# Substitutions in an antibody Fv modelled against a BolA/IbaG family protein

The starting design is an antibody Fv that lies across strands and adjoining loops of its target, a BolA/IbaG family iron-sulfur metabolism protein from the Bacteroidota/Chlorobiota group. All structures and binding effects here are computed predictions, not experimental findings.

Target sequence: MTQQEFYDELKALAAQKEIKVRLEAGNFEGGLCTVDHQQVILINRRHHQTRRVNVLARALHEVGLDDLYVKPALRDRIDDEVAANMSTE

Starting design: VH: QVQLQQSGPRLVRPSQTLSLTCAISGDSISIDLDEWSWIRQSPSRGLEWLGRTQFDDDTTNDYAVSVKSRITVNPDTSRNQFTLQLNSVTPEDTALYYCARTTDDENAIFIPFAYWGQGTLVTVSS VL: QSALTQPASVSGSPGQSITISCTGTSSGGVDLPLLSWYQQHPDKAPKVLLYEVSKRPSGVSSRFSGSKSGNTASLTISGLQAEDQADYHCSSRAGIFTYVFGGGTKLTVL

Predicted starting complex, target first:
Amino acid sequence: MTQQEFYDELKALAAQKEIKVRLEAGNFEGGLCTVDHQQVILINRRHHQTRRVNVLARALHEVGLDDLYVKPALRDRIDDEVAANMSTE
Amino acid sequence: QVQLQQSGPRLVRPSQTLSLTCAISGDSISIDLDEWSWIRQSPSRGLEWLGRTQFDDDTTNDYAVSVKSRITVNPDTSRNQFTLQLNSVTPEDTALYYCARTTDDENAIFIPFAYWGQGTLVTVSS
Amino acid sequence: QSALTQPASVSGSPGQSITISCTGTSSGGVDLPLLSWYQQHPDKAPKVLLYEVSKRPSGVSSRFSGSKSGNTASLTISGLQAEDQADYHCSSRAGIFTYVFGGGTKLTVL
């Protein structure tokens, strides 16, 4: 799958969770946030597509996907990003 | 050439709704990630951004906190235009109202308020 | 009160360079790297001069330049000309989804 295909599939997962993905220009990393008491995934539209996919994958992992079917390739992409961005906390 | 042409009434009574229209020529209002804004100007407050509508799969609206409870910005793709509705106006809403487009160009990702309408002076008075 | 502060007026003579400041307040939440400048002649709509502090759209003279330091962005007009007499406004994102404008600066060319 291309990075654009991963982005589109991840955005579709966000839609199934009823979480809006918003693209904004700015100096932020992006991720899961709250706007007017609703969860939103914020993407910096100044980022390249691979970086957008990385942020979206991490945000969806944080949201949780246990209640949804996730294609194996897409699940692997999410798991790979979470492992690469692993925190010691 | 892209042009933003404004129309609407010049006099509105207090407590009524101010309604203005911005018609777009030369491009589509539904261009992905473009922002379509309303901005007003008064001697006491200068330029004041009021709100925007934006297309990204769906319509998203954002409003300035100062007017959020009274404002609606509505796109109309069939007429290639967008509107401002400001409810419960007072004389403090007297201003010159502009519509504006935020878009990219060939070498830029994002130029805030790159195009402006001609302005509409709205007086709120008894 | 605007989250962006500009001087009310500045003046200069033809051929000089002048600078107009735009300072963010710590409580305003402005995104200074995304600051834009607009020129407005009497009875006309504003026109974008600079975006992202220092970038010029096509058709804007290189006499207009921008910079930032700390919480202050600056517009510099070199080789001042009579037609530069206008109002100048700065604007930035405030929060992620909204915008603010400075109070505006009237430039007089003497």
């Amino acid at each position: 799958m291309t990075q654009q295909e991963f982005y589109d599939e991840l955005k579709a997962l966000a839609a199934q969770k009823e979480i809006k993905v918003r693209l904004e220009a700015g100096n932020f990393e992006g991720g899961l946030c709250t706007v007017d008491h609703q969860q939103v995934i914020l993407i910096n539209r100044r980022h390249h597509q691979t970086r957008r996919v990385n942020v979206l994958a991490r945000a969806l992992h944080e949201v949780g996907l246990d209640d949804l079917y996730v294609k194996p390739a897409l699940r692997d992409r999410i798991d790979d990003e979470v492992a690469a961005n692993m925190s010691t906390e | 050439q892209v042009q933003l042409q404004q129309s609407g009434p010049r006099l509105v009574r207090p407590s009524q709704t101010l309604s203005l229209t911005c018609a777009i020529s030369g491009d589509s209002i539904s261009i992905d990630l473009d922002e379509w804004s309303w901005i007003r100007q008064s001697p006491s407050r200068g330029l004041e951004w009021l709100g925007r509508t934006q297309f990204d799969d769906d319509t998203t609206n954002d409003y300035a906190v100062s007017v959020k409870s009274r404002i609606t910005v509505n796109p109309d793709t069939s007429r290639n235009q967008f509107t401002l509705q400001l409810n419960s106006v007072t004389p403090e809403d007297t201003a010159l109202y502009y519509c504006a487009r935020t878009t990219d160009d060939e070498n830029a990702i994002f130029i805030p308020f790159a195009y402006w309408g001609q302005g509409t002076l709205v007086t709120v008075s008894s | 009160q605007s989250a962006l502060t500009q001087p009310a007026s500045v003046s200069g003579s033809p051929g000089q360079s002048i600078t107009i400041s735009c300072t963010g307040t710590s409580s305003g939440g402005v995104d200074l790297p995304l600051l834009s400048w607009y020129q407005q002649h009497p009875d006309k709509a504003p026109k974008v001069l600079l975006y992202e502090v220092s970038k010029r759209p096509s058709g804007v003279s290189s006499r207009f330049s921008g910079s930032k330091s700390g919480n202050t962005a600056s517009l510099t007009i070199s080789g001042l000309q009579a037609e530069d007499q206008a109002d100048y406004h700065c604007s930035s994102r405030a929060g992620i989804f909204t915008y603010v404008f400075g109070g505006g600066t009237k430039l007089t060319v003497l």

Numbering is sequential along each chain, and binder residues are labelled heavy or light.

Target E24 sits at the centre of the site, forming salt bridges with heavy R52 and light R93, although the acidic heavy E35 and D62 also lie close. Light I96 and F97 cover the neighbouring strand surface, including target V35 and L42. Heavy L33 rests against target L23 and R45, and heavy F110 against target A25 and R45. Further salt bridges join heavy D56 and D57 to target K11, heavy D62 to target R22, heavy K68 to target D36, and light E52 to target R46.

Each round is compared with the parent, meaning the best design up to that point.

## 1. Heavy D56H

Benchmarked against the starting design, the heavy D56H variant ranks higher for predicted binding. In CDR-H2, the aspartate's salt bridge with target K11 gives way to a histidine hydrogen bond, and the ring also packs against target L23. Elsewhere, light L34 gains contact with target R46. Histidine may suit this spot because it can serve a polar and a nonpolar neighbour at once. The variant becomes the parent.

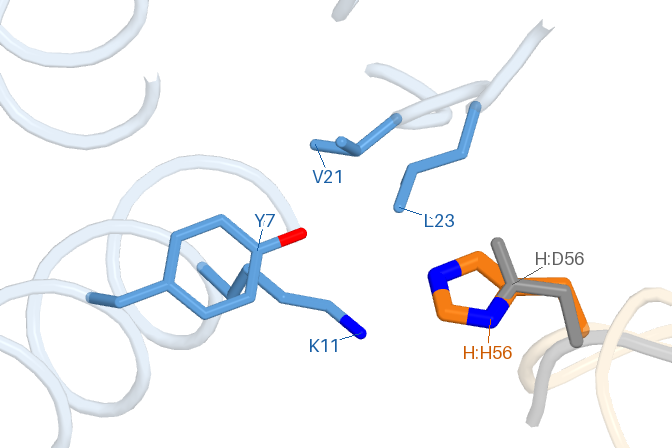
Heavy D56H, with the old side chain in gray, the new one in orange, and target Y7, K11, V21 and L23 in blue. Here and below, any dashes link polar atoms that lie close in one sampled model; only those that persist from model to model count as bonds in the text.

## 2. Heavy L33D/F110L

Under heavy L33D/F110L, predicted affinity holds roughly steady. Heavy L33 packs against target L23 and R45 and makes a backbone hydrogen bond to the latter, whereas aspartate only grazes them. At heavy 110, leucine keeps the contact with target R45 but loses A25. Light L34 also parts from target G26, and light R93 loses its hydrogen bond to the target A25 backbone. These losses do not explain the level outcome. The parent is retained.

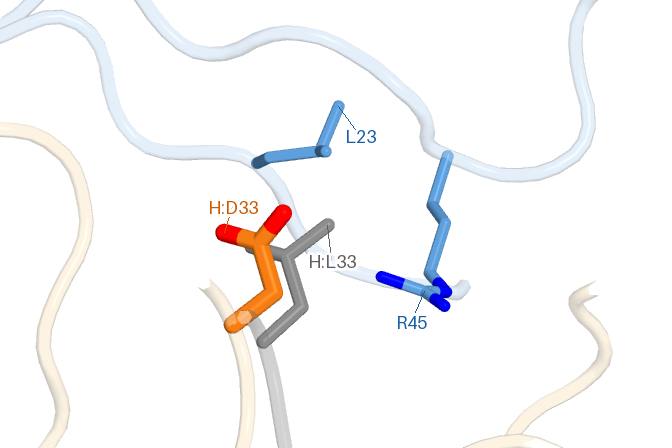
Heavy L33D beside target L23 and R45.

## 3. Light R93Y/I96E

Here light R93Y/I96E is examined, and predicted binding is greatly diminished. In the parent's CDR-L3, R93 pairs with target E24, while I96 lies against target E24, F28 and L42. The variant cannot be placed reliably, so its contacts are unknown. Removing a positive charge and adding a negative one beside target E24 is plausibly unfavourable, but the two effects cannot be separated. Neither substitution is kept.

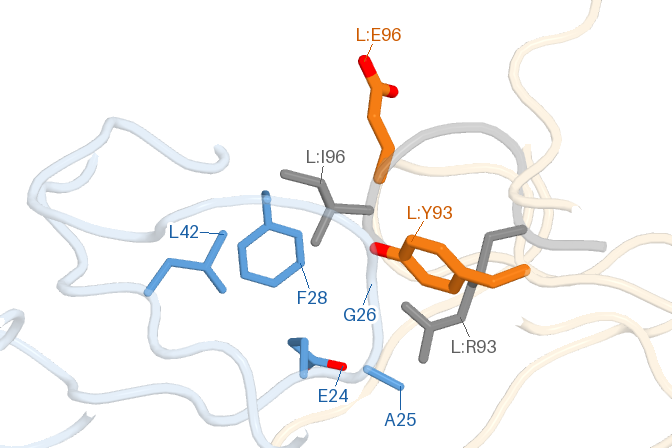
Light R93Y/I96E with target E24, A25, G26, F28 and L42.

## 4. Heavy H56E/light D31N

With heavy H56E/light D31N in place, modelled binding falls. The glutamate hydrogen-bonds to the target L23 backbone, but lacks histidine's packing there and its bond to target K11. Light D31 bonds to the target N27 backbone, whereas asparagine scarcely reaches that residue. The bond from light R93 to target A25 also disappears. Either substitution could be responsible, and both are dropped.

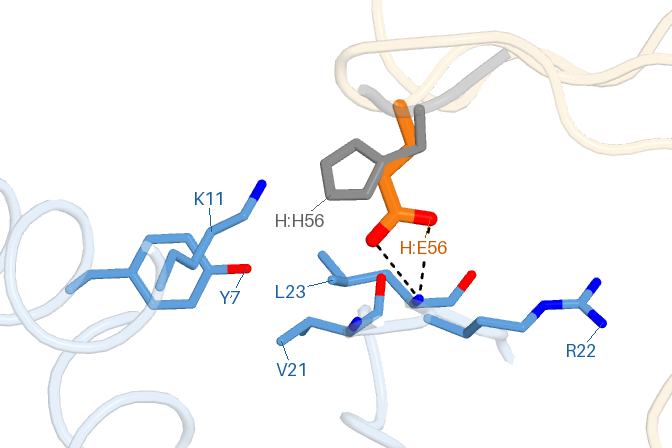
Heavy H56E near target Y7, K11, V21, R22 and L23.

## 5. Heavy H56D/light L34W

For the heavy H56D/light L34W variant, we would expect weaker binding than the parent's. Aspartate restores the salt bridge with target K11 at the cost of packing against L23. In CDR-L1, tryptophan touches the same target residues as leucine: A25, G26 and R46. Reversing round 1 may be enough to account for the decline, leaving the tryptophan's effect uncertain. The parent stands.

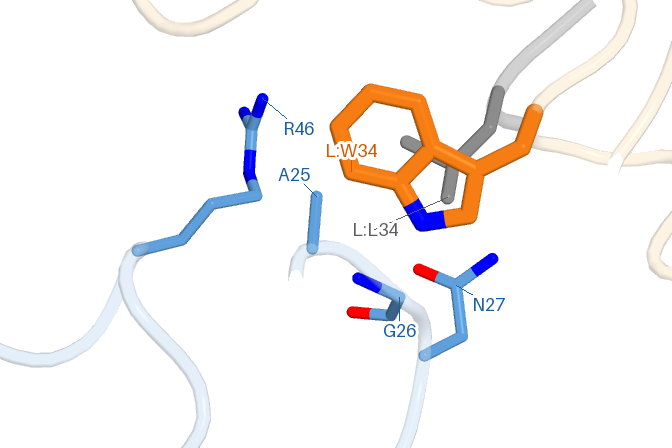
Light L34W alongside target A25, G26, N27 and R46.

## 6. Heavy L33W

Compared with the parent, the heavy L33W variant ranks lower for predicted binding. This CDR-H1 position still packs against target L23 and R45, but its backbone hydrogen bond to R45 is lost, as is the contact between heavy H56 and target L23. The bulky indole may disturb how neighbouring side chains share that surface. Leucine stays.

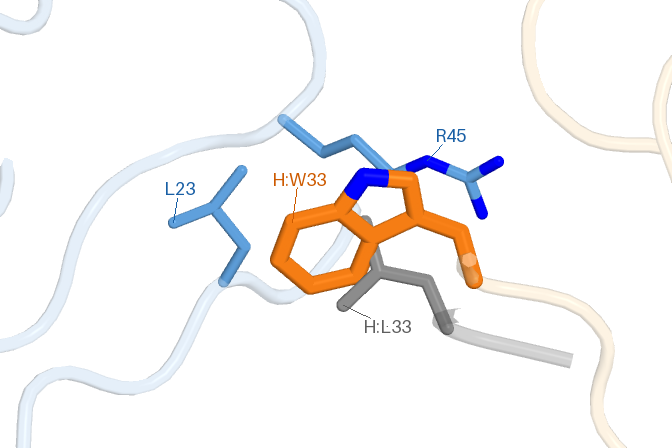
Heavy L33W next to target L23 and R45.

## 7. Heavy A108G/light P33H

Under heavy A108G/light P33H, computed affinity goes up. Heavy 108 goes from no persistent contact to brushing target R45, while light 33 loses its faint contact with target N27. Heavy T59 gains a backbone hydrogen bond to target K20. Meanwhile, the hydrogen bonds from heavy L33 to target R45 and from light R93 to target A25 are lost, and light L34 leaves target R46.

The contacts offer no clear explanation. Adding glycine and removing proline both loosen backbone constraints, which might let the loops settle differently. Neither can be credited alone, and both pass into the new parent.

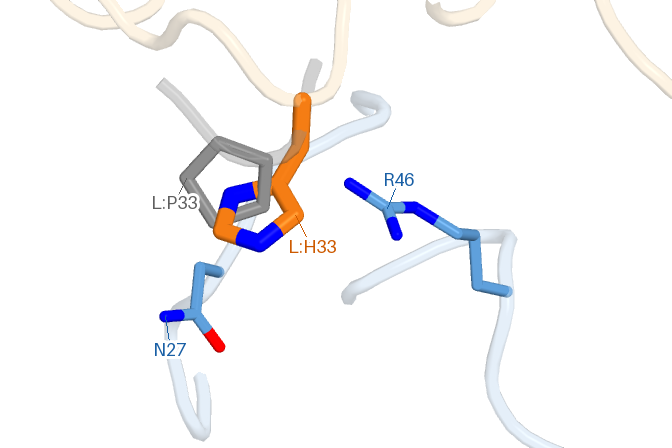
Light P33H with target N27 and R46.

## 8. Heavy H56N

This round examines heavy H56N, which diminishes predicted binding. Asparagine preserves the hydrogen bond to target K11 and adds one to the target V21 backbone, but does not pack against L23. This suggests that the histidine ring's packing is worth more here than an additional polar contact. Histidine is retained.

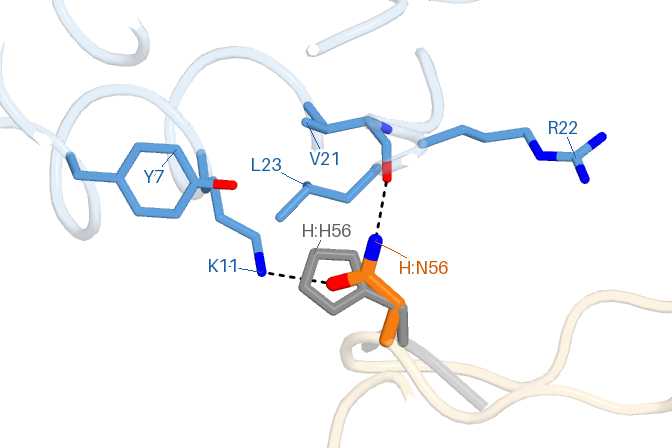
Heavy H56N among target Y7, K11, V21, R22 and L23.

## 9. Light L34K

With light L34K in place, modelled binding falls sharply. The parent's leucine rests on target A25, and no dependable arrangement emerges for the variant. Lysine would bring a charge to a nonpolar contact near the positive target R46, so desolvation and repulsion are both possible costs. The substitution is discarded.

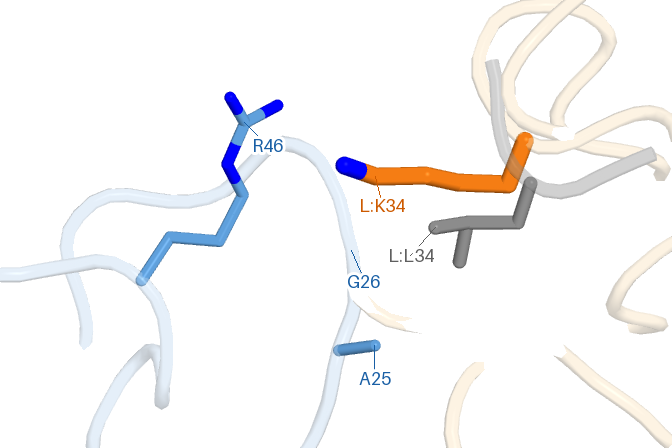
Light L34K near target A25, G26 and R46.

## 10. Heavy R52Y

For the heavy R52Y variant, we would expect far weaker binding than the parent's. The arginine forms a salt bridge with target E24 despite lying near the like-charged target R22. Tyrosine cannot supply that pairing, and the resulting complex is too uncertain to describe. The attraction to target E24 probably outweighs the nearby repulsion. Arginine stays.

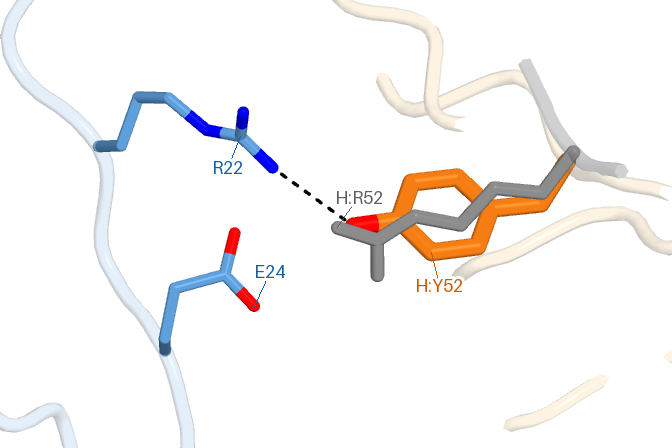
Heavy R52Y beside target R22 and E24.

## 11. Light L34Y

Set against the parent, the light L34Y variant ranks lower for predicted binding. Whereas leucine touches only target A25, tyrosine packs against target A25, G26 and R46 and hydrogen-bonds to R46 and the G26 backbone. The richer contacts do not explain the decline, though accommodating a larger, more polar side chain may carry a cost. The parent is unchanged.

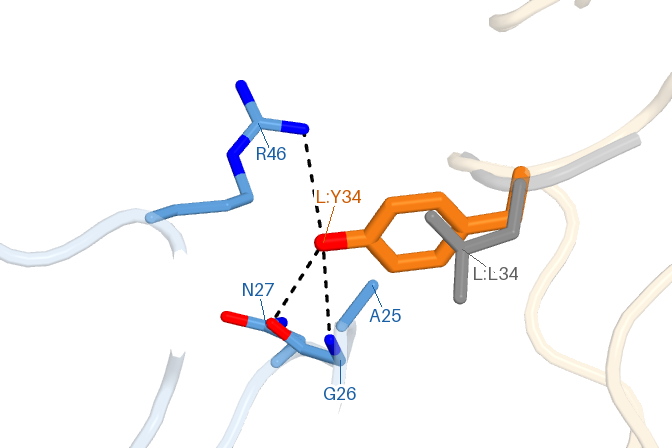
Light L34Y with target A25, G26, N27 and R46.

## 12. Heavy H56D

Under heavy H56D, predicted affinity goes down. Aspartate again forms a salt bridge with target K11, replacing histidine's hydrogen bond and its packing against target L23. Made alone, this reversal agrees with round 1 and supports the inference that charge pairing here does not compensate for the lost ring contact. Histidine remains.

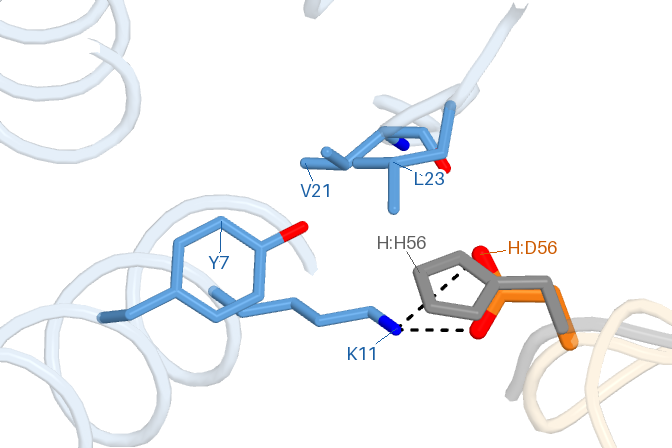
Heavy H56D near target Y7, K11, V21 and L23.

## 13. Heavy D57L/light F97R

Here heavy D57L/light F97R is examined, and modelled binding is severely diminished. In the parent, heavy D57 pairs with target K11, and light F97 spreads over target R22, E24, V35 and L42. The variant has no trustworthy placement. Leucine cannot make the salt bridge, and arginine would put a charge on a partly hydrophobic patch beside target R22. Either could be costly, and neither is kept.

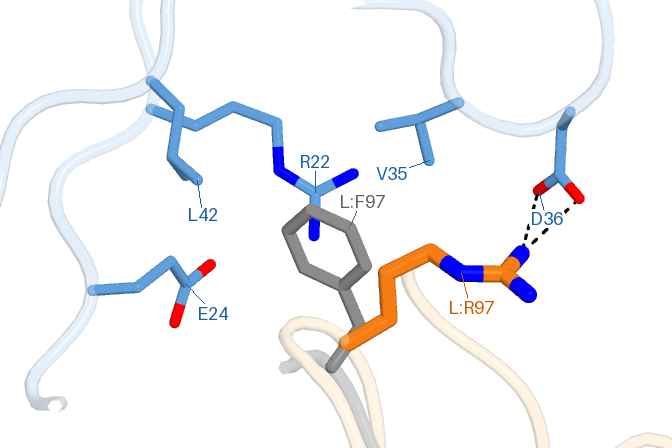
Light F97R with target R22, E24, V35, D36 and L42.

## 14. Heavy L33D

With heavy L33D alone in place, predicted binding falls. Aspartate still contacts target L23 but loses leucine's packing against target R45, and forms no salt bridge with it despite the opposite charge. Together with round 6, this suggests a preference for a medium-sized nonpolar side chain. Leucine is retained.

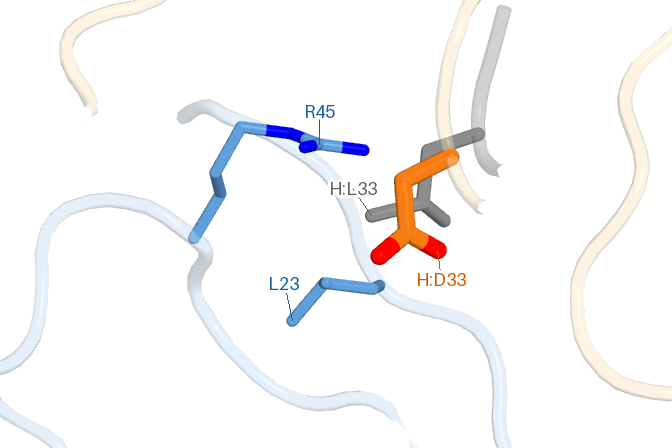
Heavy L33D alongside target L23 and R45.

## 15. Heavy F110L

For the heavy F110L variant, we would expect stronger binding than the parent's. Phenylalanine in CDR-H3 packs against target R45, whereas leucine only skims target A25 and R45. Direct contacts therefore do not account for the gain, although a smaller residue may fit the loop more easily. Opposing effects of heavy L33D and F110L could explain round 2, albeit on a different parent. Heavy F110L is carried forward.

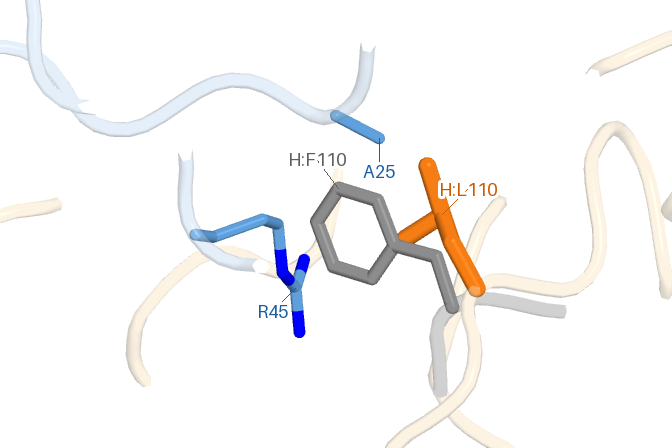
Heavy F110L beside target A25 and R45.

## 16. Heavy T59W

Benchmarked against the parent, the heavy T59W variant ranks about equally for predicted binding. Threonine and tryptophan both make a backbone hydrogen bond to target K20. Such a bond needs no particular side chain, which may explain the tolerance. The substitution is not adopted in this round.

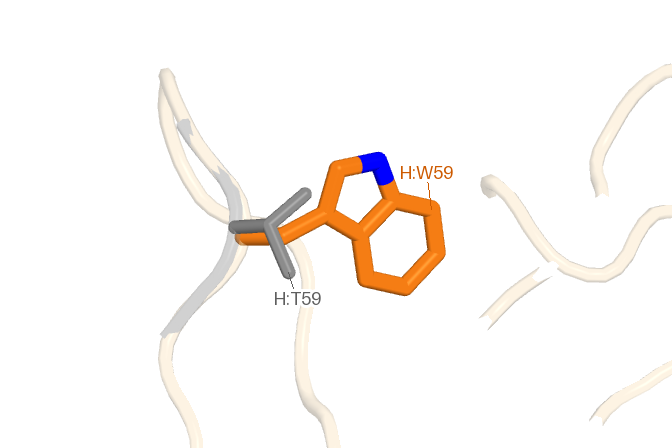
Heavy T59W, with no target residue near enough to be drawn.

## 17. Heavy T59W/light R93K

Under heavy T59W/light R93K, computed affinity goes up. Heavy 59 loses its backbone bond to target K20 and keeps only a marginal contact, while light K93 preserves the salt bridge with target E24. Since heavy T59W alone is neutral on the same parent, the gain points to light R93K, at least in the tryptophan's presence. The contacts do not show why lysine is preferred. Both substitutions are kept.

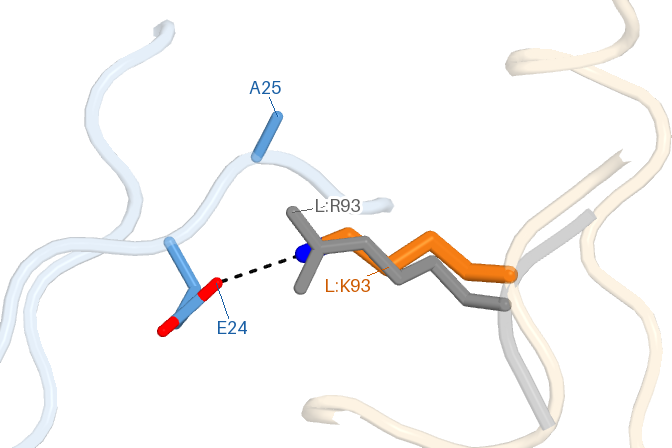
Light R93K with target E24 and A25.

## The final design

The round 17 variant is the best of the series, ranking far above the start for predicted binding. It carries heavy D56H/T59W/A108G/F110L and light P33H/R93K.

Final sequence: VH: QVQLQQSGPRLVRPSQTLSLTCAISGDSISIDLDEWSWIRQSPSRGLEWLGRTQFHDDWTNDYAVSVKSRITVNPDTSRNQFTLQLNSVTPEDTALYYCARTTDDENGILIPFAYWGQGTLVTVSS VL: QSALTQPASVSGSPGQSITISCTGTSSGGVDLHLLSWYQQHPDKAPKVLLYEVSKRPSGVSSRFSGSKSGNTASLTISGLQAEDQADYHCSSKAGIFTYVFGGGTKLTVL

Its interface is modelled with confidence. In this complex, light H33 packs against and hydrogen-bonds to target N27, and heavy D104 forms a salt bridge with target R45.

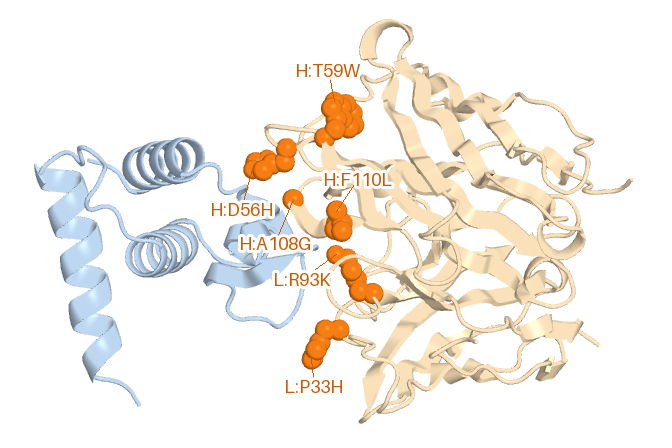
The whole final complex, with the target in pale blue, the binder in pale orange, and side chains that differ from the start as orange spheres.

## What the target asks of a binder

The predictions favour positive charges facing target E24, with arginine at heavy 52 and lysine at light 93. Beside these, light I96 and F97 provide hydrophobic cover for target F28, V35 and L42, and heavy D57 pairs with target K11, although these binder positions are tested only in paired substitutions. At heavy 56, histidine is favoured over aspartate or asparagine, apparently because it both bonds to target K11 and packs against L23.

Leucine is the preferred residue among those tried at heavy 33, heavy 110 and light 34. Heavy G108 and light H33 are favoured as a pair, while heavy 59 accepts threonine or tryptophan.

The models argue against removing the positive partners of target E24, placing charges on the nonpolar contacts, or enlarging the leucines to aromatics, even when the larger residue touches more of the target.